Side-chain changes in a minibinder for a RelE/ParE family toxin

The target is a type II toxin-antitoxin system RelE/ParE family toxin from Longimicrobium sp.

Target sequence: MVINLPAADREFAKAVAHIHKERPGRAGIFVQEIDRAAALLVENPYLGTPYDDDVRGYVLDRFPYTIYYVIRPDHILVAAISHQSRRPGYWRKRLKFLVQ

Starting minibinder: MSALEFSSARSVVYALEELLKLYSKERSPEALESARAFISALLKALDRYDWEAELGEFEGLSEEDVRAIVAFARKIVRGEAEFSEFRLRRRR

All structures and outcomes described here are computed predictions, and none has been measured.

The variant A15G/E26A is predicted to be deleterious. Ala15, in the binder's first helix, rests against the target's Ala13, which glycine only grazes. Glu26, in the following loop, forms a salt bridge with the target's Lys21, whereas alanine finds no lasting partner. The binder's Leu4 also loses contact with the target's Val31. Lost packing, lost charge pairing and glycine's tendency to loosen a helix could all contribute, and their shares cannot be separated. The starting sequence remains the working design.

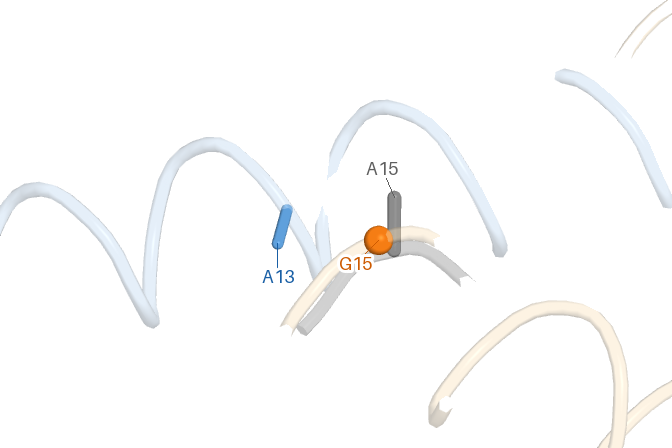
A15G beside the target's Ala13, with the old side chain in gray, the new one in orange and target residues in blue. Throughout, dashed lines are the polar contacts of just the one model drawn; some don't hold up in repeat predictions, and the text doesn't count them.

L19W is predicted to be strongly deleterious. Leu19, in the binder's first helix, lies against the target's Ala17 and His20, but with tryptophan the complex has no reliable arrangement. The change preserves hydrophobic character, so the likely difficulty is that the broad, fused ring system exceeds the available space. Leucine stays.

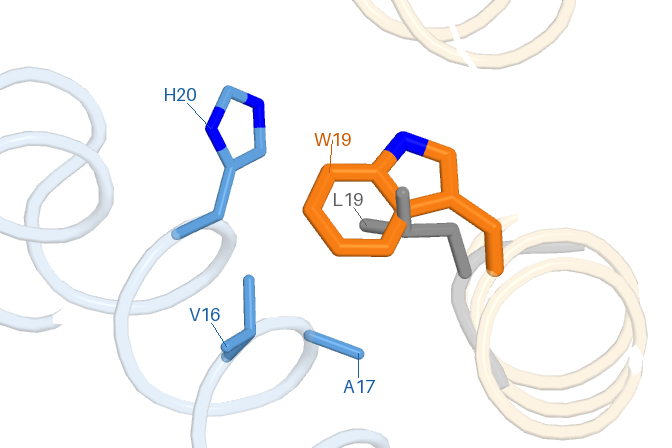
L19W with the target's Val16, Ala17 and His20.

For F6V/L19Q, the predicted effect is strongly deleterious. Phe6, in the binder's N-terminal loop, normally covers the target's Phe12 and Val31. Valine has less reach, while glutamine puts a polar amide where Leu19 meets the target's Ala17 and His20. No dependable binding mode emerges. Either loss of nonpolar surface might be responsible, and neither change is kept.

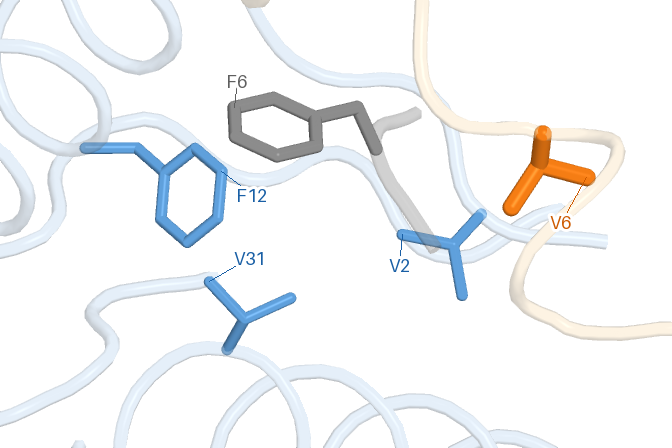
F6V near the target's Val2, Phe12 and Val31, with the variant laid onto the earlier design's pose.

A35Q, in the binder's second helix, is also predicted to be strongly deleterious. Alanine and glutamine both merely brush the target's His20, so the local contacts do not explain the result. The losses appear elsewhere: the binder's Arg10 no longer packs against the target's Pro6, and its Tyr23 and Glu26 give up their packing and salt bridge, respectively, with the target's Lys21. The longer side chain may disturb how the binder sits. Ala35 is retained.

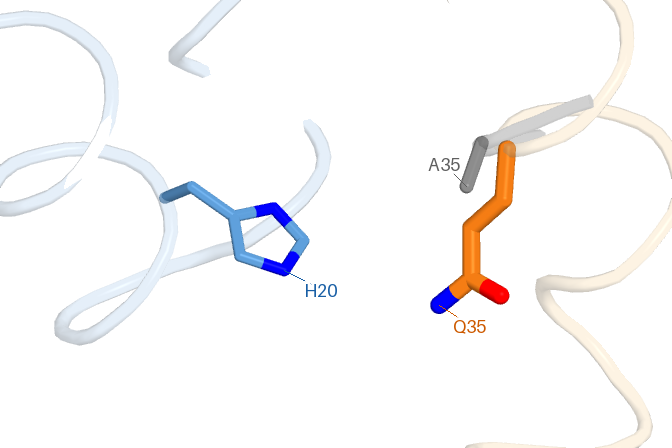
A35Q beside the target's His20, with the old binder laid onto the new pose.

The prediction for R10N is strongly deleterious. Arg10, early in the binder's first helix, donates a hydrogen bond to the backbone of the target's Asn4, lies against Pro6 and forms a salt bridge with Asp9. Asparagine sustains none of these, and the binder's Ser11 also comes away from the target's Phe12. A short, neutral amide apparently cannot replace arginine's combination of reach and positive charge, so the working design keeps Arg10.

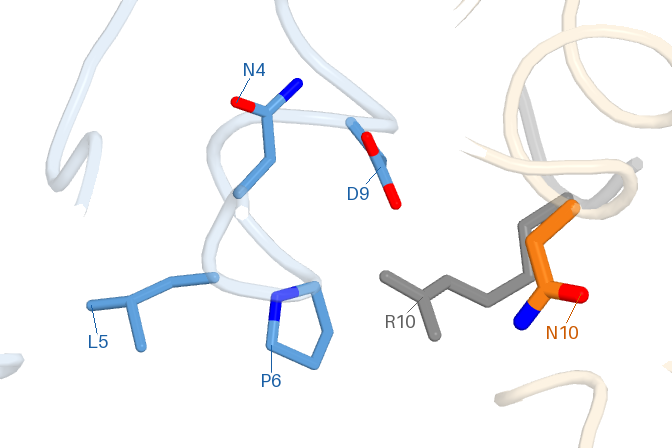
R10N with the target's Asn4, Leu5, Pro6 and Asp9.

L19F is predicted to be beneficial. Phenylalanine preserves leucine's contacts with the target's Ala17 and His20 and extends to Val16. One helical turn along, the binder's Tyr23 gains a hydrogen bond to the backbone of the target's Lys21. Taken with the tryptophan result, this suggests a site with room for a phenyl ring but not for the larger indole. The variant becomes the working design.

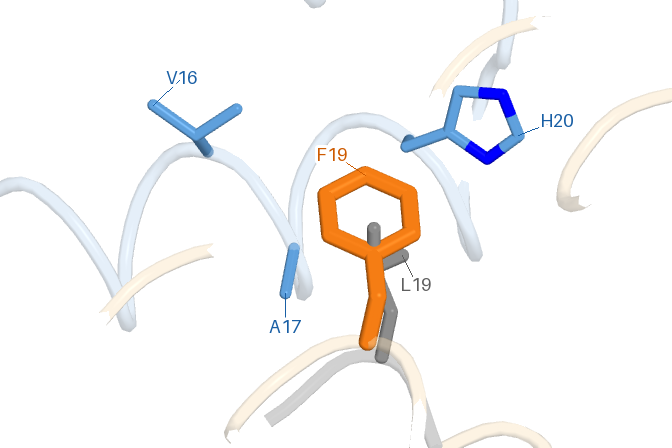
L19F with the target's Val16, Ala17 and His20.

With L61H, the predicted effect is neutral. Leu61 sits in a binder loop at the fringe of the target's Arg10, and histidine makes no persistent contact with the target. A hydrogen bond appears between the binder's Ser7 and the target's Asp9, without a clear overall advantage. Position 61 seems to contribute little to recognition, and the change is not adopted.

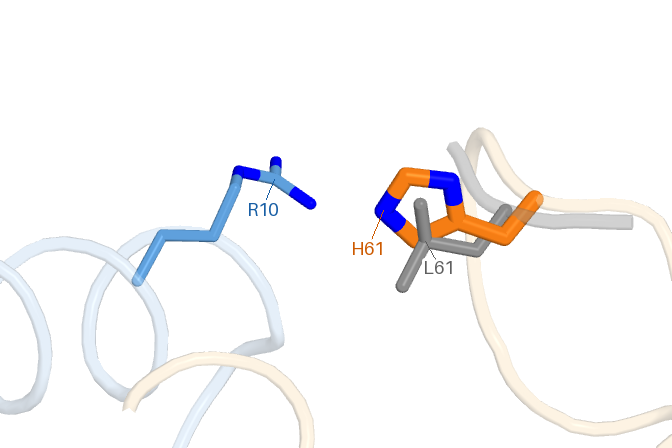
L61H near the target's Arg10.

S34A is predicted to be neutral. In the binder's second helix, Ser34 hydrogen-bonds to the target's His20 through both its backbone and its hydroxyl. Alanine keeps the backbone bond, loses the other and packs against the target's Pro24. The new nonpolar contact may offset the missing hydroxyl, or that group may simply be worth little here. The working design retains serine.

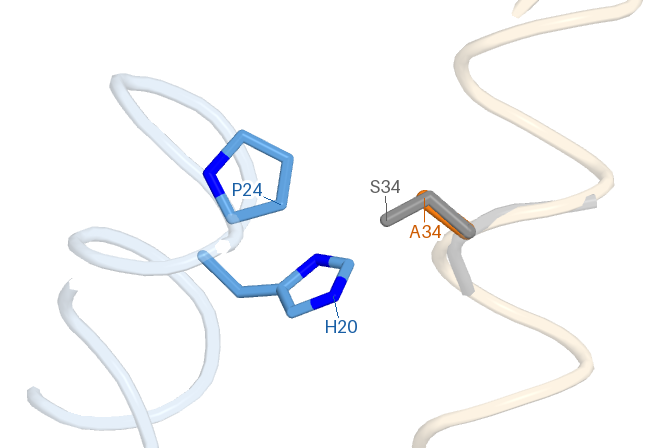
S34A with the target's His20 and Pro24.

E18D is predicted to be strongly deleterious. Glu18, in the binder's first helix, lies along the target's Ala13 and Lys14, and with aspartate the binder has no well-defined placement. Since the charge is unchanged, the missing methylene is the probable cause. Aspartate offers less packing surface, holds its carboxylate closer to the backbone and is less favorable in a helix. Glutamate stays.

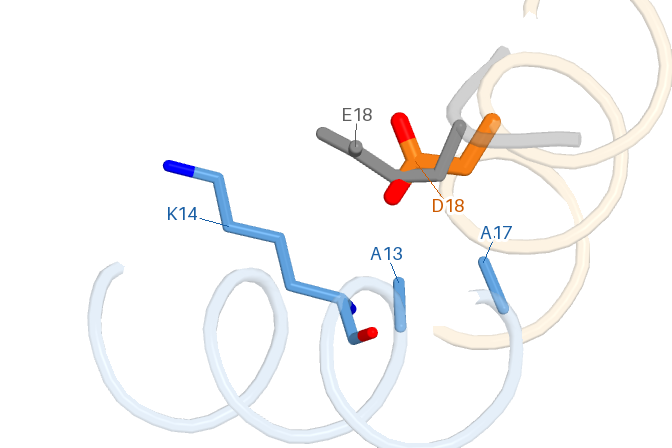
E18D with the target's Ala13, Lys14 and Ala17.

The pair R10V/A35K gives a strongly deleterious prediction, with no trustworthy arrangement of the complex. Valine lacks the polar groups with which the binder's Arg10 engages the target's Asn4 and Asp9. Lysine adds length and charge where the binder's Ala35 just reaches the target's His20. Both positions have already proved sensitive to other single changes, so either could account for the outcome. Neither change is carried forward.

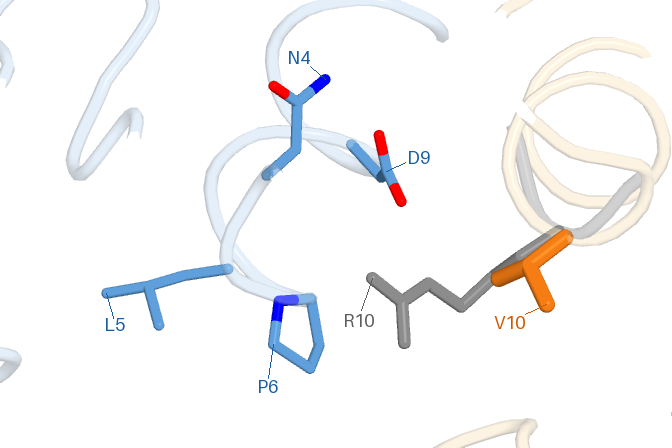
R10V near the target's Asn4, Leu5, Pro6 and Asp9, with the variant laid onto the earlier design's pose.

A15D/E59I is predicted to be strongly deleterious, and the binder's position again becomes uncertain. Aspartate brings a charge to the nonpolar contact between the binder's Ala15 and the target's Ala13. Isoleucine replaces Glu59, a binder loop residue that leans on the target's Pro6 and hydrogen-bonds through its backbone to the target's Arg10. A branched side chain could alter that loop, but this variant cannot distinguish the two effects. The working design is unchanged.

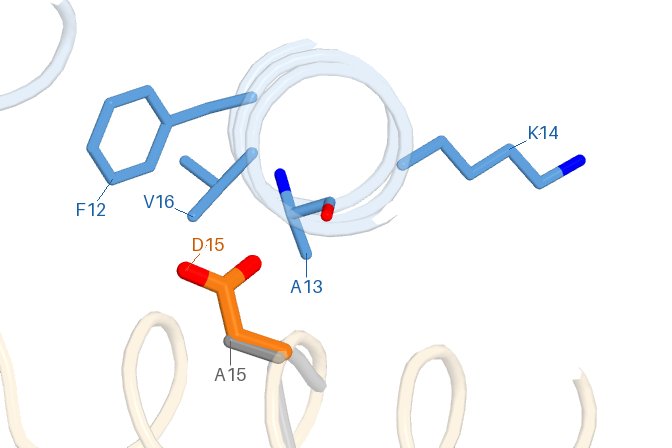
A15D near the target's Phe12, Ala13, Lys14 and Val16, with the variant laid onto the earlier design's pose.

For F6Y, the prediction is deleterious. Tyrosine maintains the contact that the binder's Phe6 makes with the target's Phe12 but loses the one with Val31. New packing between the binder's Ser34 and the target's Pro24 does not make up the difference. The added hydroxyl is plausibly too polar or too bulky for this hydrophobic patch, and phenylalanine is kept.

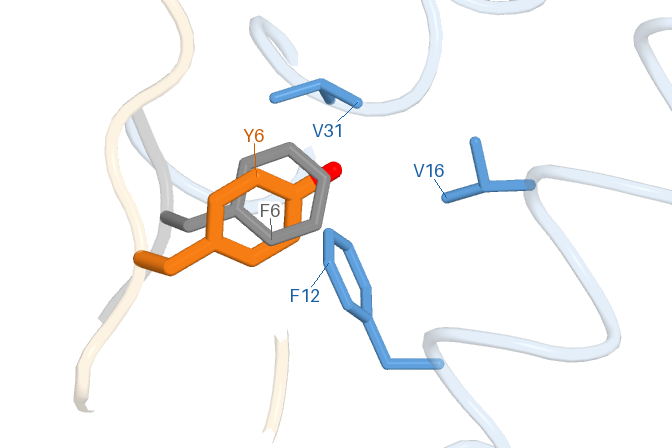
F6Y with the target's Phe12, Val16 and Val31.

A15D on its own is predicted to be strongly deleterious. Where the binder's alanine sits against the target's Ala13, aspartate leaves no credible binding mode, probably because burying a carboxylate against nonpolar surface is costly. This change is sufficient to explain the outcome of A15D/E59I, leaving the effect of E59I unknown. It is not adopted.

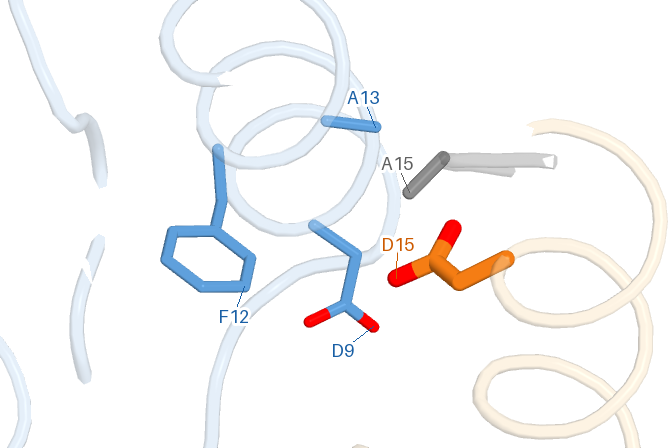
A15D with the target's Asp9, Phe12 and Ala13.

The variant E5K/A15V is predicted to be beneficial. Glu5, in the binder's N-terminal loop, lies against the target's Asp35, bringing like charges together. Lysine keeps the packing and removes that opposition, although no salt bridge is seen. Valine at binder position 15 broadens alanine's contact with the target's Ala13 to include Phe12 and Val16, while the binder's Ser11 loses its packing against the target's Asp9. Relief of repulsion and fuller hydrophobic packing are both reasonable explanations, and neither is isolated. Both changes enter the working design.

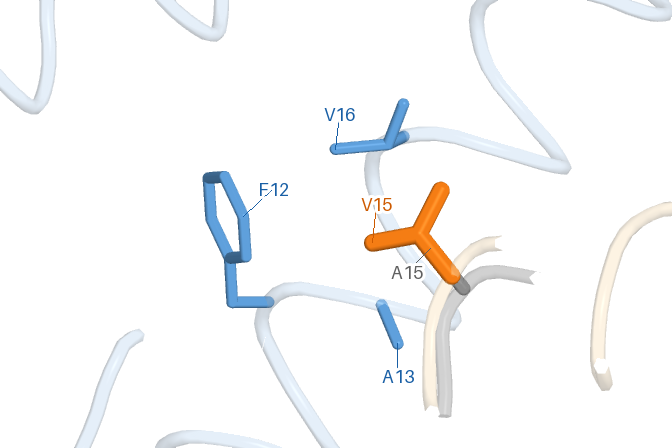
A15V with the target's Phe12, Ala13 and Val16.

G60Q is predicted to be neutral. At this binder loop position, glutamine only skims the target's Arg10, as glycine does. The binder's Leu22 loses contact with the target's His18 at no evident cost. Like its neighbor at 61, position 60 appears peripheral, and glycine remains.

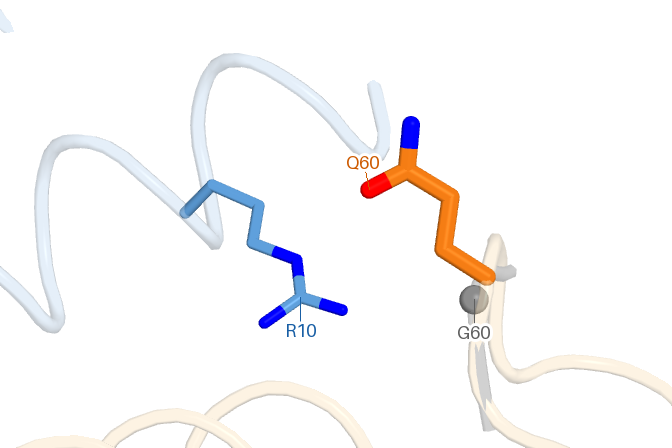
G60Q near the target's Arg10.

The predicted effect of F38Q is strongly deleterious. From the binder's second helix, Phe38 spans the target's Val16, His20, Ala27 and Gly28. Glutamine retains only His20, and the binder shifts. Its Lys5, Phe6 and Leu22 come away from the target's Asp35, Val31 and Ala17, respectively. The binder's Ser11 gains a hydrogen bond to the target's Asp9 and packing against Phe12, but these do not compensate. The phenyl ring seems to anchor the whole arrangement in a way that a flexible amide cannot, and it is retained.

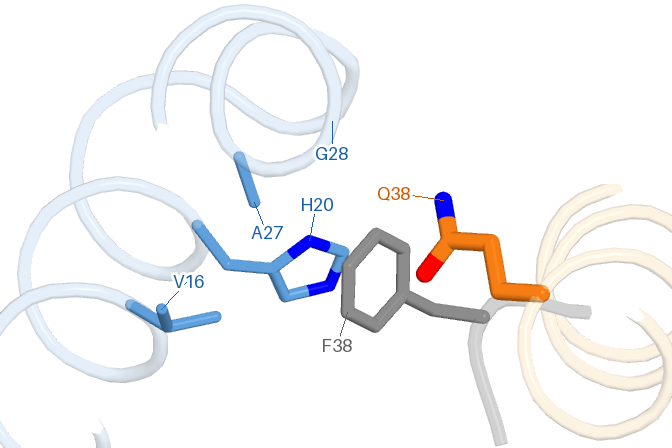
F38Q with the target's Val16, His20, Ala27 and Gly28.

S11Q is predicted to be beneficial. In the working design, Ser11 of the binder's first helix hardly reaches the target's Asp9 and Phe12. Glutamine packs against both and hydrogen-bonds to Asp9. Its methylenes and terminal amide appear well matched to a site where an aromatic ring adjoins a carboxylate. The change is carried forward.

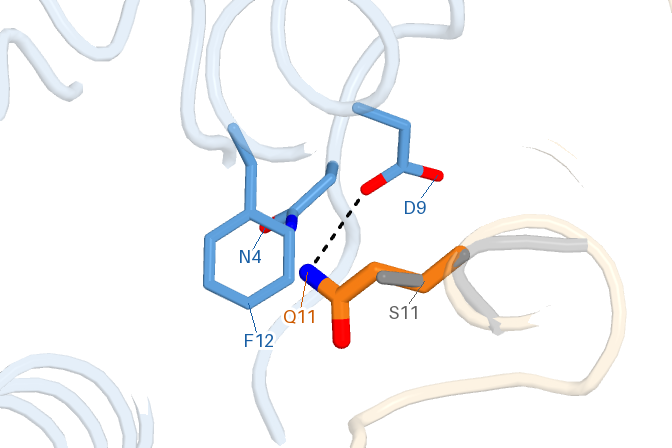
S11Q with the target's Asn4, Asp9 and Phe12.

The best design overall carries E5K/S11Q/A15V/L19F. It is predicted to be a large improvement on the starting minibinder, and its interface is modelled with confidence.

Final sequence: MSALKFSSARQVVYVLEEFLKLYSKERSPEALESARAFISALLKALDRYDWEAELGEFEGLSEEDVRAIVAFARKIVRGEAEFSEFRLRRRR

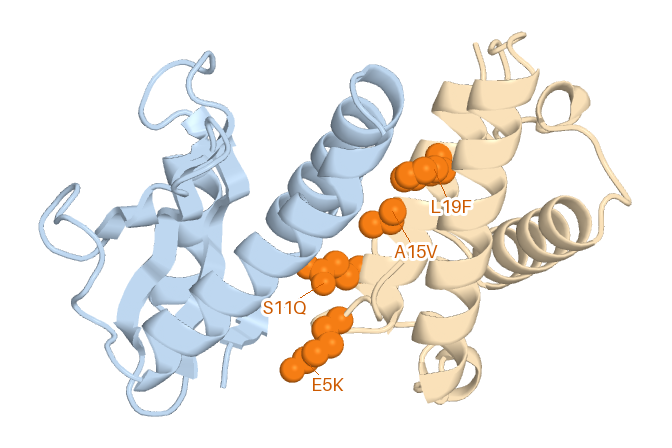
The final complex, with the target in pale blue, the binder in pale orange and the side chains that differ from the start as orange spheres.

The predictions favor a binder that covers the target's nonpolar surface with closely fitted side chains. Phenylalanine suits binder position 6, against the target's Phe12 and Val31; position 19, against Val16, Ala17 and His20; and position 38, against Val16, His20 and Ala27. A small nonpolar residue suits binder position 15, facing the target's Phe12, Ala13 and Val16, although valine is supported only in combination with lysine at position 5, beside the target's Asp35.

Around this core, the predictions favor polar side chains with sufficient reach: Arg10 and Gln11 on the binder for the target's Asp9, and Glu18 for the target's Ala13 and Lys14. The binder's Tyr23 and Glu26 engage the region of the target's His20 and Lys21, though neither is tested alone. Binder positions 34, 60 and 61 tolerate the changes tried without a clear gain.

The changes to avoid, according to the predictions, are a negative charge at binder position 15, added polarity at 6 or 38, a ring as large as tryptophan's at 19, shorter side chains at 10 or 18, and a long side chain at 35, despite that position's slight direct contact with the target.